An arginine on a helix of the target, a crustacean hexosyltransferase, lay within reach of both chains of the starting antibody Fv, which met it with acidic, aromatic and aliphatic side chains. The site continued along that helix, through the following loop and onto nearby strands.

Target sequence: MEVRVLCWVMTQPKNHESKARHIKATWGRRCNILLFMSSVNDSSLPAIALPVGEGREHLWEKTREAFRYIYQRHFQDADWFFKADDDT

Starting design: VH: QVQLQQSGPGLVKPSQTLSLTCGISGDSINKIHTEWNWLRQSPSRGLEWLGRTYYFEGFDNDYAVSMKSRITINPDTSRNQFSLQLNSVTPEDTAVYYCARVAASKRRGRRFRAVVWGRGTLVTVSS VL: QSVLTQPPSASGTPGQRVTISCSGSSSNIGTYYVNWYQQVPGKPPKLLIYYNNNRPSGVSDRFSGSKSGTSASLAISGLQSEDEADYYCEAKDSSNLEEVFGGGTKLTVL

Computed backbone of the complex, before any changes:
């Protein structure tokens, strides 16, 4: 029986081409599904635009919206759900 | 046991709105981990997924890219049903339309999927 | 034209093993589970295999599914006349999280 992992990575637009891209090329390869949670869509990552602003003052709200997106749309897609930040 | 009852007109004129309803018995539309889908099937395009609605602290929808500009799916908790509206129809929208319930559950680390289909409604789009 | 590619037809004689292929891409089969449906003419599809290789209650163990890379396969062993039907593969796609289907395979039992 295959154990599937969904990794969801908190990121932001300024980090898409640096930190997020690096994660995708390295340890993100071990995830069966890899999603980047951002405020701007980027289909090449992929990055998901959440309805919150960027900045530390929005971090809790952004994390909650990321969790809601994952739980609502991906409940069936994996056995384990791993949260990370883009500086892990 | 979950059952789906489809209703709606079988004939729609071009440029009008196709409107169908799927009633639910044996389950609630606002149940988590349950997706309420509309699909259609025609000889030329086969089986196509149109969209879904689902509940988690409110309803959200996903629509097929090809349908996104014309489609609306509306959940109705008070009537325990969900509807399909497809605007600006053409004869190419002629098909058998299905609603379907897809439910997910996890038990002792195993994932389960249950699917219930409506009986289908033939909708013909012609003048 | 369907997003997932299936042969339009397949055939076999009673007792034989038949496989039906389903080819997709990294955005669908390469990322998400594959489900299979059986459809007898005049009826809605019926779930046959879910999450690549699981059978719902009431589906014969003659049916099995597998997935490798961006392709999936449905196998039917001990072919019987009632297996004559259309078979569809399905998966979620990263684009808008939509469900995509194969074009269907008409199985004929000779």
């Amino acid at each position: 029986m295959e154990v599937r992992v969904l990794c969801w990575v908190m990121t932001q637009p300024k980090n898409h081409e640096s930190k997020a891209r690096h994660i995708k090329a390295t340890w993100g390869r071990r995830c069966n599904i890899l999603l980047f949670m951002s405020s701007v869509n980027d289909s090449s990552l992929p990055a998901i635009a959440l309805p919150v602003g960027e900045g530390r003052e929005h971090l809790w709200e952004k994390t909650r919206e990321a969790f809601r997106y994952i739980y609502q749309r991906h409940f069936q897609d994996a056995d384990w759900f791993f949260k990370a930040d883009d500086d892990t | 046991q979950v059952q789906l009852q489809q209703s709606g007109p079988g004939l729609v004129k071009p440029s009008q709105t196709l409107s169908l309803t799927c009633g639910i018995s044996g389950d609630s539309i606002n149940k988590i981990h349950t997706e309420w889908n509309w699909l259609r099937q025609s000889p030329s395009r086969g089986l196509e997924w149109l969209g879904r609605t689902y509940y988690f602290e409110g309803f959200d929808n996903d629509y097929a890219v090809s349908m996104k500009s014309r489609i609306t799916i509306n959940p109705d908790t008070s009537r325990n049903q969900f509807s399909l509206q497809l605007n600006s129809v053409t004869p190419e929208d002629t098909a058998v339309y299905y609603c379907a319930r897809v439910a997910a559950s996890k038990r002792r680390g195993r994932r389960f999927r249950a699917v219930v289909w409506g009986r289908g409604t033939l909708v013909t789009v012609s003048s | 034209q369907s997003v997932l590619t299936q042969p339009p037809s397949a055939s076999g004689t009673p007792g034989q093993r038949v496989t039906i292929s389903c080819s997709g891409s990294s955005s669908n089969i390469g990322t998400y589970y594959v489900n299979w449906y059986q459809q007898v003419p005049g009826k809605p599809p019926k779930l046959l295999i879910y999450y690549n290789n699981n059978r719902p209650s009431g589906v014969s163990d003659r049916f099995s599914g597998s997935k490798s890379g961006t392709s999936a396969s449905l196998a039917i062993s001990g072919l019987q006349s009632e297996d004559e039907a259309d078979y569809y593969c399905e998966a979620k796609d990263s684009s808008n999280l939509e469900e995509v289907f194969g074009g269907g395979t008409k199985l004929t039992v000779l």

Residues are numbered sequentially along each chain, not by an antibody scheme. All structures and changes in binding described here were computed, not measured.

In the starting model, that arginine, R73, formed salt bridges with heavy-chain D60 and D62. The heavy chain covered target R68, Y71, Q72 and F75, while the light chain reached R4, I33, H74 and D77.

## Round 1: light-chain T31V

The swap T31V in CDR-L1 left predicted binding about the same. Valine kept the backbone hydrogen bond to target R4, which needs no particular side chain, and added packing against target I33 to no evident benefit. The starting design remained the running best.

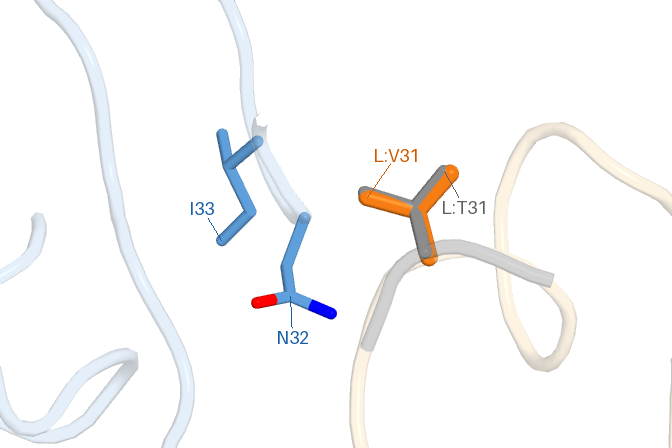
Light-chain T31V near target N32 and I33, with the old side chain gray, the new one orange and target residues blue. These views use one predicted model apiece and draw its polar contacts as dashes; the text goes by what most predictions agree on, which may be fewer bonds.

## Round 2: heavy-chain E57V

With E57V in CDR-H2, the design ranked worse, and the swap was dropped. Both side chains only grazed target R68, so direct contacts explain little. A hydrophobic, beta-branched residue may have suited this polar edge poorly.

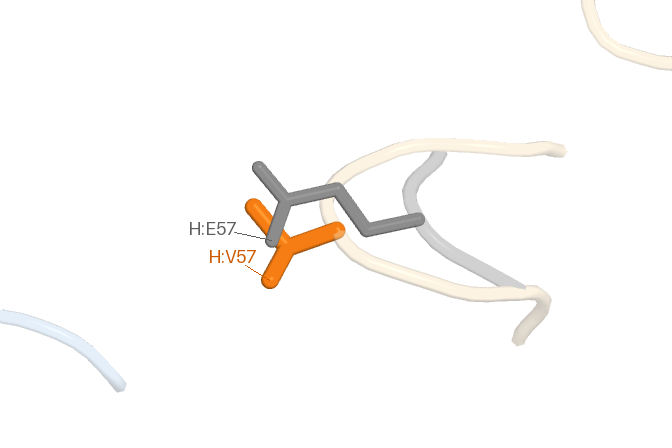
Heavy-chain E57V, with no target residue near enough to be drawn.

## Round 3: light-chain Y32W

Y32W in CDR-L1 was predicted to boost binding and became part of the running best. Tyrosine had rested against target I33, H74 and D77; tryptophan kept these contacts and also reached L35. The larger ring probably covered more of this partly hydrophobic patch. Elsewhere, the hydrogen bond from heavy-chain H33 moved to the backbone of target Y71, and heavy-chain D60 lost its salt bridge to target R73.

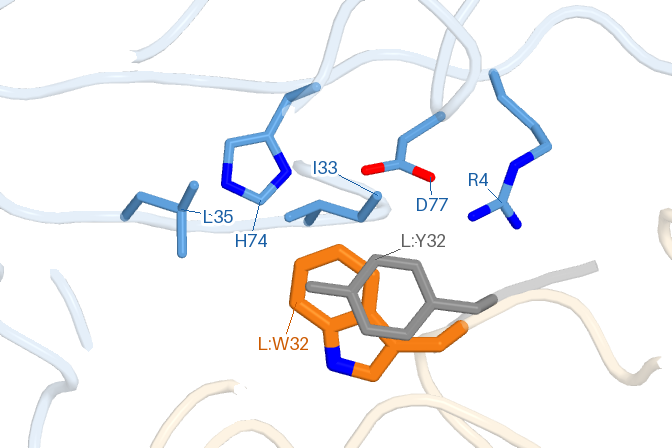
Light-chain Y32W among target R4, I33, L35, H74 and D77.

## Round 4: heavy-chain F56N

The CDR-H2 swap F56N ranked far lower and was discarded. Phenylalanine had lain against target R68, Y71 and Q72, with a backbone hydrogen bond to R68. With asparagine, the model could not place the antibody reliably. A small amide presumably could not replace a broad ring spanning the helix.

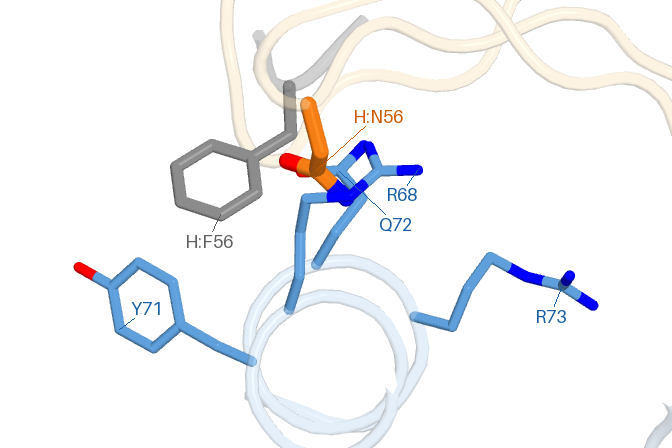
Heavy-chain F56N, laid onto the earlier design's pose, with target R68, Y71, Q72 and R73.

## Round 5: heavy-chain I32F

Predicted affinity was lower with I32F in CDR-H1, so isoleucine stayed. Either residue packed against target Y71, but neighboring heavy-chain H33 lost its hydrogen bond to the Y71 backbone. The bulkier ring may have nudged the loop out of position.

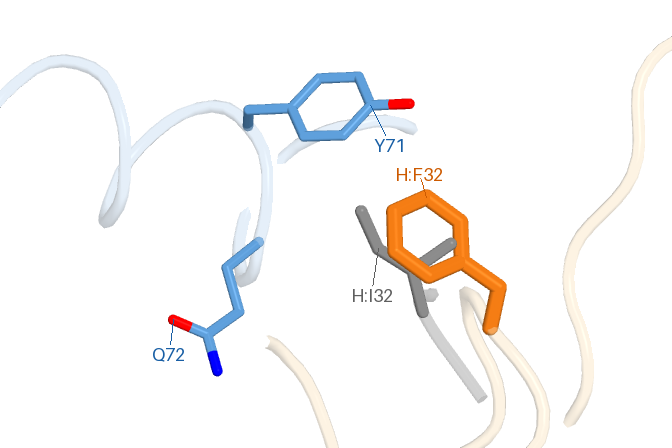
Heavy-chain I32F beside target Y71 and Q72.

## Round 6: light-chain S94M

S94M in CDR-L3 made the design far less likely to bind, by the model, and was not kept. Serine had sat against target P46, whereas the variant yielded no trustworthy complex. Methionine may have been too long for the space, though no new contacts were available to confirm this.

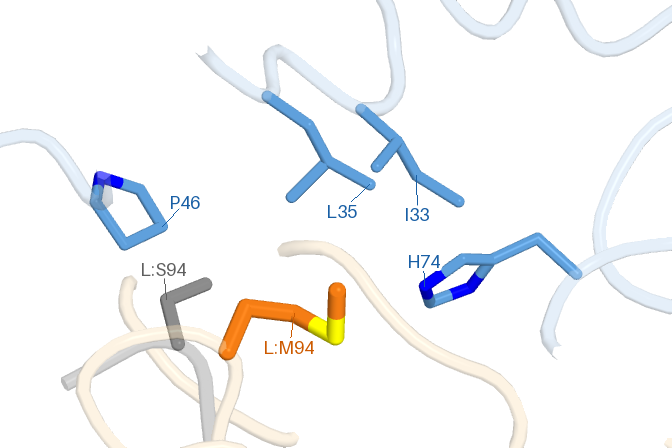
Light-chain S94M, superimposed on the earlier design's pose, with target I33, L35, P46 and H74.

## Round 7: light-chain L97K

L97K, also in CDR-L3, ranked far worse and was set aside. Leucine had made a hydrophobic contact with target I48; with lysine, the binding geometry became uncertain. A likely cause was the cost of bringing a charge against a nonpolar surface.

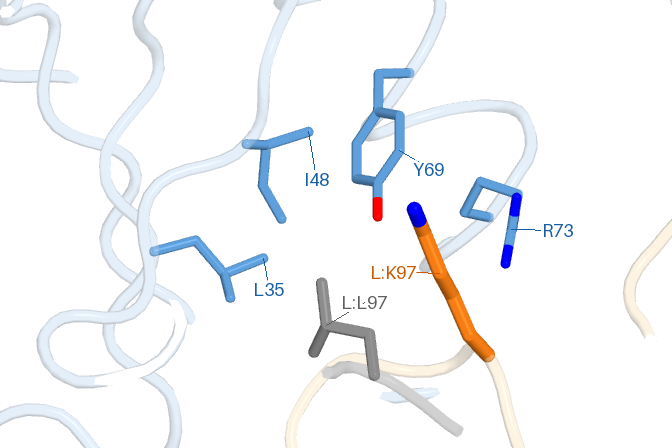
Light-chain L97K with target L35, I48, Y69 and R73.

## Round 8: light-chain W32F

W32F in CDR-L1 was predicted to diminish binding, and tryptophan was retained. Like the original tyrosine, phenylalanine touched target I33, H74 and D77 but fell short of L35. Both smaller rings ranked below tryptophan, suggesting that ring size mattered here.

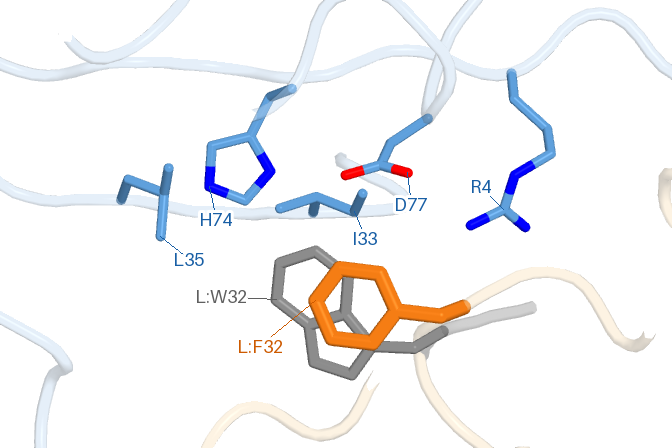
Light-chain W32F among target R4, I33, L35, H74 and D77.

## Round 9: heavy-chain D60E

The design with D60E in CDR-H2 ranked lower and was dropped. Glutamate preserved the salt bridge to target R68, and heavy-chain K106 gained a hydrogen bond to the backbone of target F75. These contacts do not explain the decline; perhaps the longer, more flexible acid cost more to hold in place.

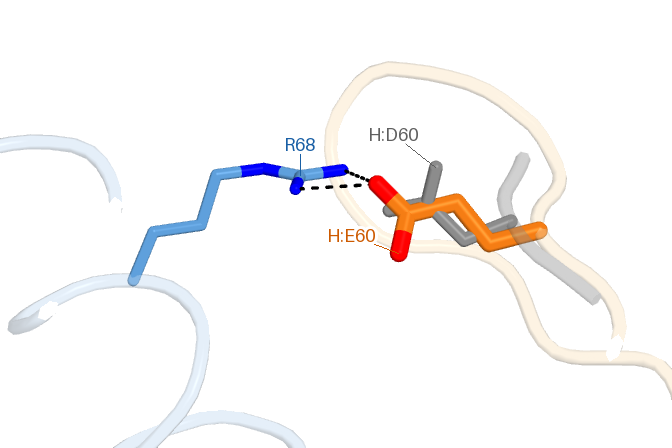
Heavy-chain D60E beside target R68.

## Round 10: light-chain S95L

S95L in CDR-L3 lowered predicted affinity, so serine stayed. Neither residue did more than brush target S43. Across the interface, however, heavy-chain I32 lost its packing against target Y71, and heavy-chain H33 lost its bond to that residue's backbone. The leucine may have shifted how the whole antibody sat.

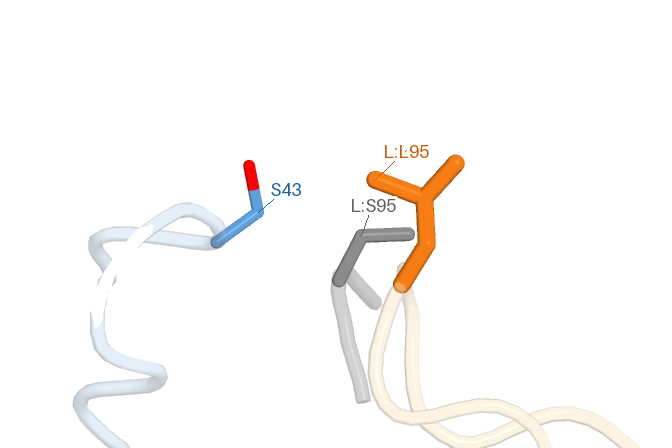
Light-chain S95L near target S43.

## Round 11: heavy-chain A104T

A104T in CDR-H3 ranked about level with the running best and was not adopted. Threonine leaned on target Q76 as alanine had. Heavy-chain K106 gained hydrogen bonds to the backbone of target F75 and A78, but heavy-chain R111 approached the similarly charged target R4, possibly offsetting them.

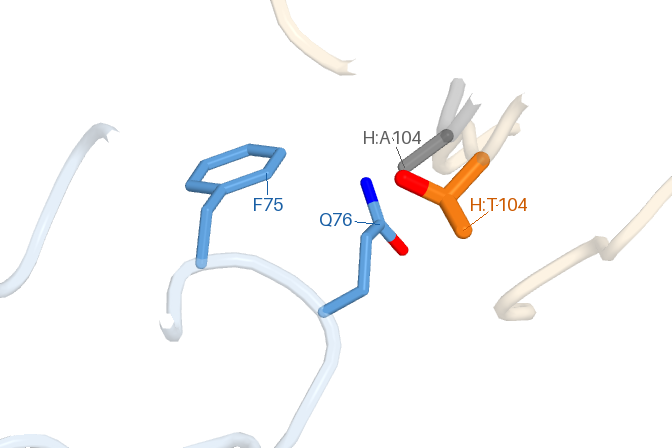
Heavy-chain A104T with target F75 and Q76.

## Round 12: heavy-chain G58R

With G58R in CDR-H2, the design ranked far higher and became the running best. Glycine had scarcely reached target R68. Arginine packed against it and formed a salt bridge with target E65. Arginines can stack despite their like charges, particularly with an acid nearby. The new pairing apparently outweighed both that repulsion and the loss of a hydrogen bond between heavy-chain Y54 and target R73.

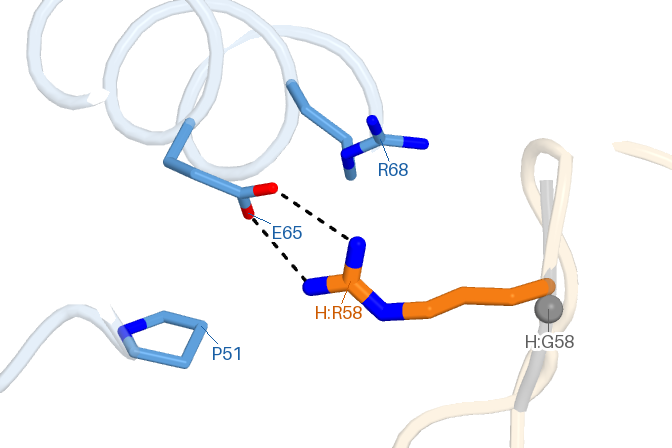
Heavy-chain G58R with target P51, E65 and R68.

## Round 13: heavy-chain Y54L

Y54L in CDR-H2 raised predicted affinity and was carried forward. Leucine kept tyrosine's packing against target Q72 and R73 and added a backbone hydrogen bond to Q72. The smaller side chain may have let the loop settle closer to the helix.

Charged contacts also shifted. Heavy-chain E35 lost a salt bridge to target R73. Light-chain K92 gave up its bridge to target D77, but moved clear of the positive R73 and came to rest on target H74.

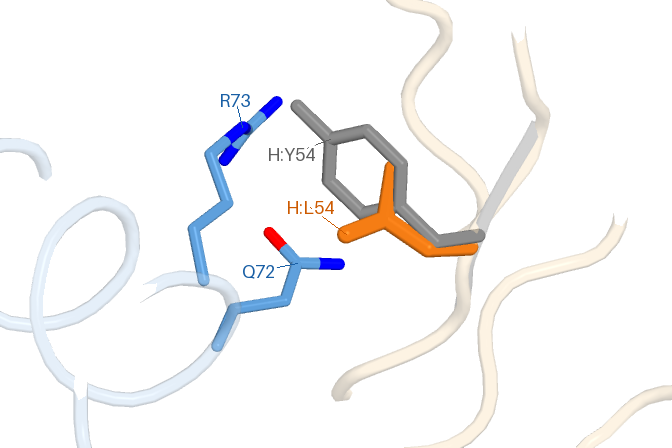
Heavy-chain Y54L beside target Q72 and R73.

## Round 14: heavy-chain S105L

Predicted binding hardly changed with S105L in CDR-H3, and the running best stood. Both residues bonded to target Q76 through the backbone, which may explain why the side chain mattered little. Light-chain Y51 lost its packing against Q76 without an evident penalty.

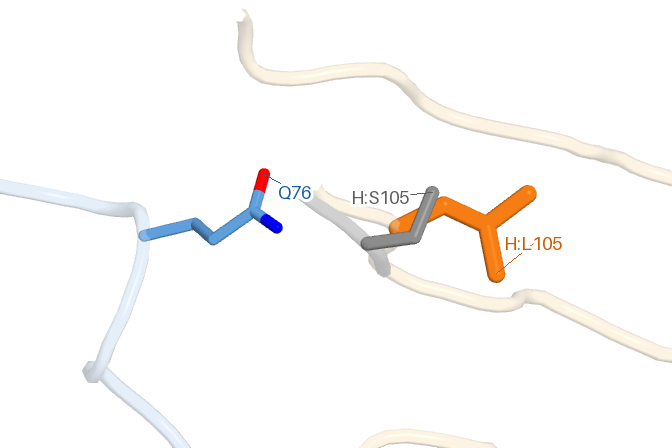
Heavy-chain S105L near target Q76.

## Round 15: heavy-chain E57Q

E57Q in CDR-H2 ranked about the same and was not kept. In the running best, glutamate by now formed salt bridges with target R64 and R68, whereas glutamine merely skimmed R68. Those bridges seemingly added little, as is common for charge pairs that compete with water.

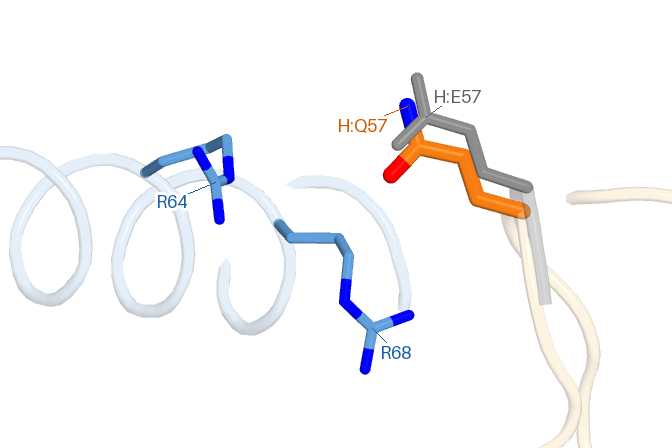
Heavy-chain E57Q with target R64 and R68.

## Round 16: light-chain K92Y

K92Y in CDR-L3 left the design about as likely to bind, by the model, so lysine stayed. Both side chains packed against target H74. Light-chain S94 and L97 left target P46, while light-chain S95 met target S43 and L97 met target I48. Heavy-chain S105 also lost its bond to target Q76. The gains and losses appeared to balance.

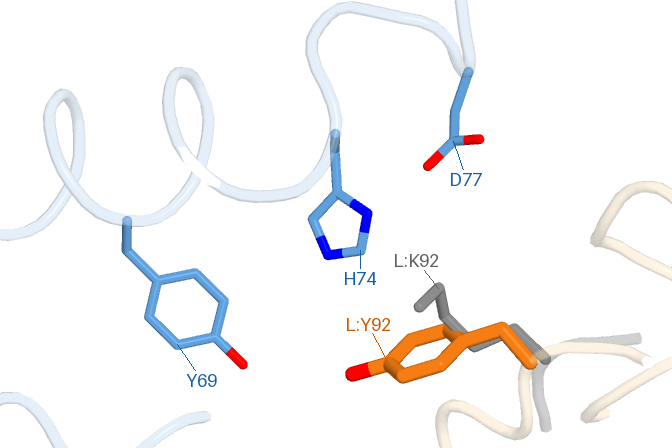
Light-chain K92Y with target Y69, H74 and D77.

## Round 17: heavy-chain E57D

E57D in CDR-H2 made no clear difference to the ranking and was not adopted. The shorter acid kept the salt bridge to target R68 but lost the one to R64, and contacts around target R68 and Y71 rearranged. Along with glutamine, and valine in an earlier background, this suggested that polarity mattered more here than charge.

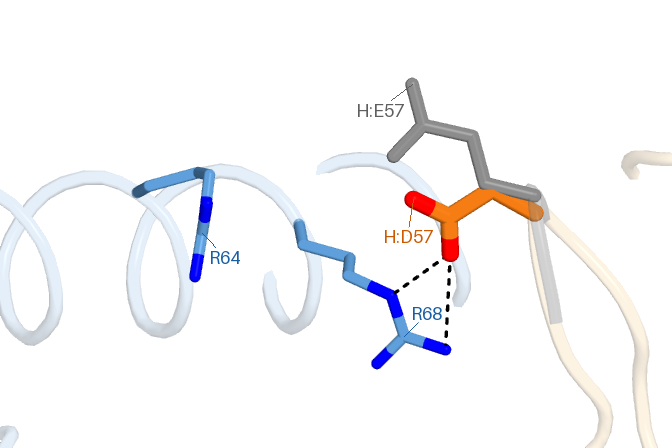
Heavy-chain E57D with target R64 and R68.

## The final design

The overall best design emerged from round 13 and combined light-chain Y32W with heavy-chain G58R and Y54L. It ranked far better than the start, and its interface was predicted with confidence.

Final design: VH: QVQLQQSGPGLVKPSQTLSLTCGISGDSINKIHTEWNWLRQSPSRGLEWLGRTLYFERFDNDYAVSMKSRITINPDTSRNQFSLQLNSVTPEDTAVYYCARVAASKRRGRRFRAVVWGRGTLVTVSS VL: QSVLTQPPSASGTPGQRVTISCSGSSSNIGTWYVNWYQQVPGKPPKLLIYYNNNRPSGVSDRFSGSKSGTSASLAISGLQSEDEADYYCEAKDSSNLEEVFGGGTKLTVL

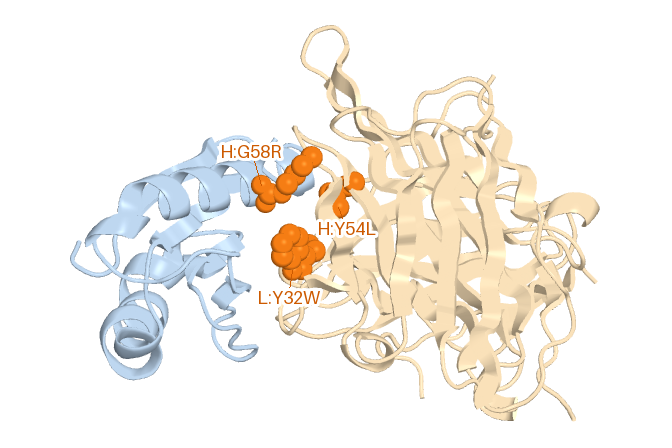
The whole final complex, with the target pale blue, the binder pale orange and the side chains that differ from the start as orange spheres.

## What the target wanted

Along the target helix, the predictions favored a closely fitted heavy-chain CDR-H2: an aromatic ring at 56 across target R68, Y71 and Q72, arginine at 58 to reach E65, leucine at 54 against Q72 and R73, and aspartate at 60 paired with R68. On the light chain, they favored tryptophan at 32 over the patch around target I33 and H74, with a small serine at 94 and a nonpolar leucine at 97 near target P46 and I48.

Light-chain 31 and 92 and heavy-chain 104 and 105 tolerated the swaps tried, and heavy-chain 57 accepted polar replacements but not valine. The predictions disfavored extra bulk at heavy-chain 32 and 60 and at light-chain 95. They weighed most heavily against replacing the ring at heavy-chain 56 with a small polar group, lengthening light-chain 94, or putting a positive charge at light-chain 97.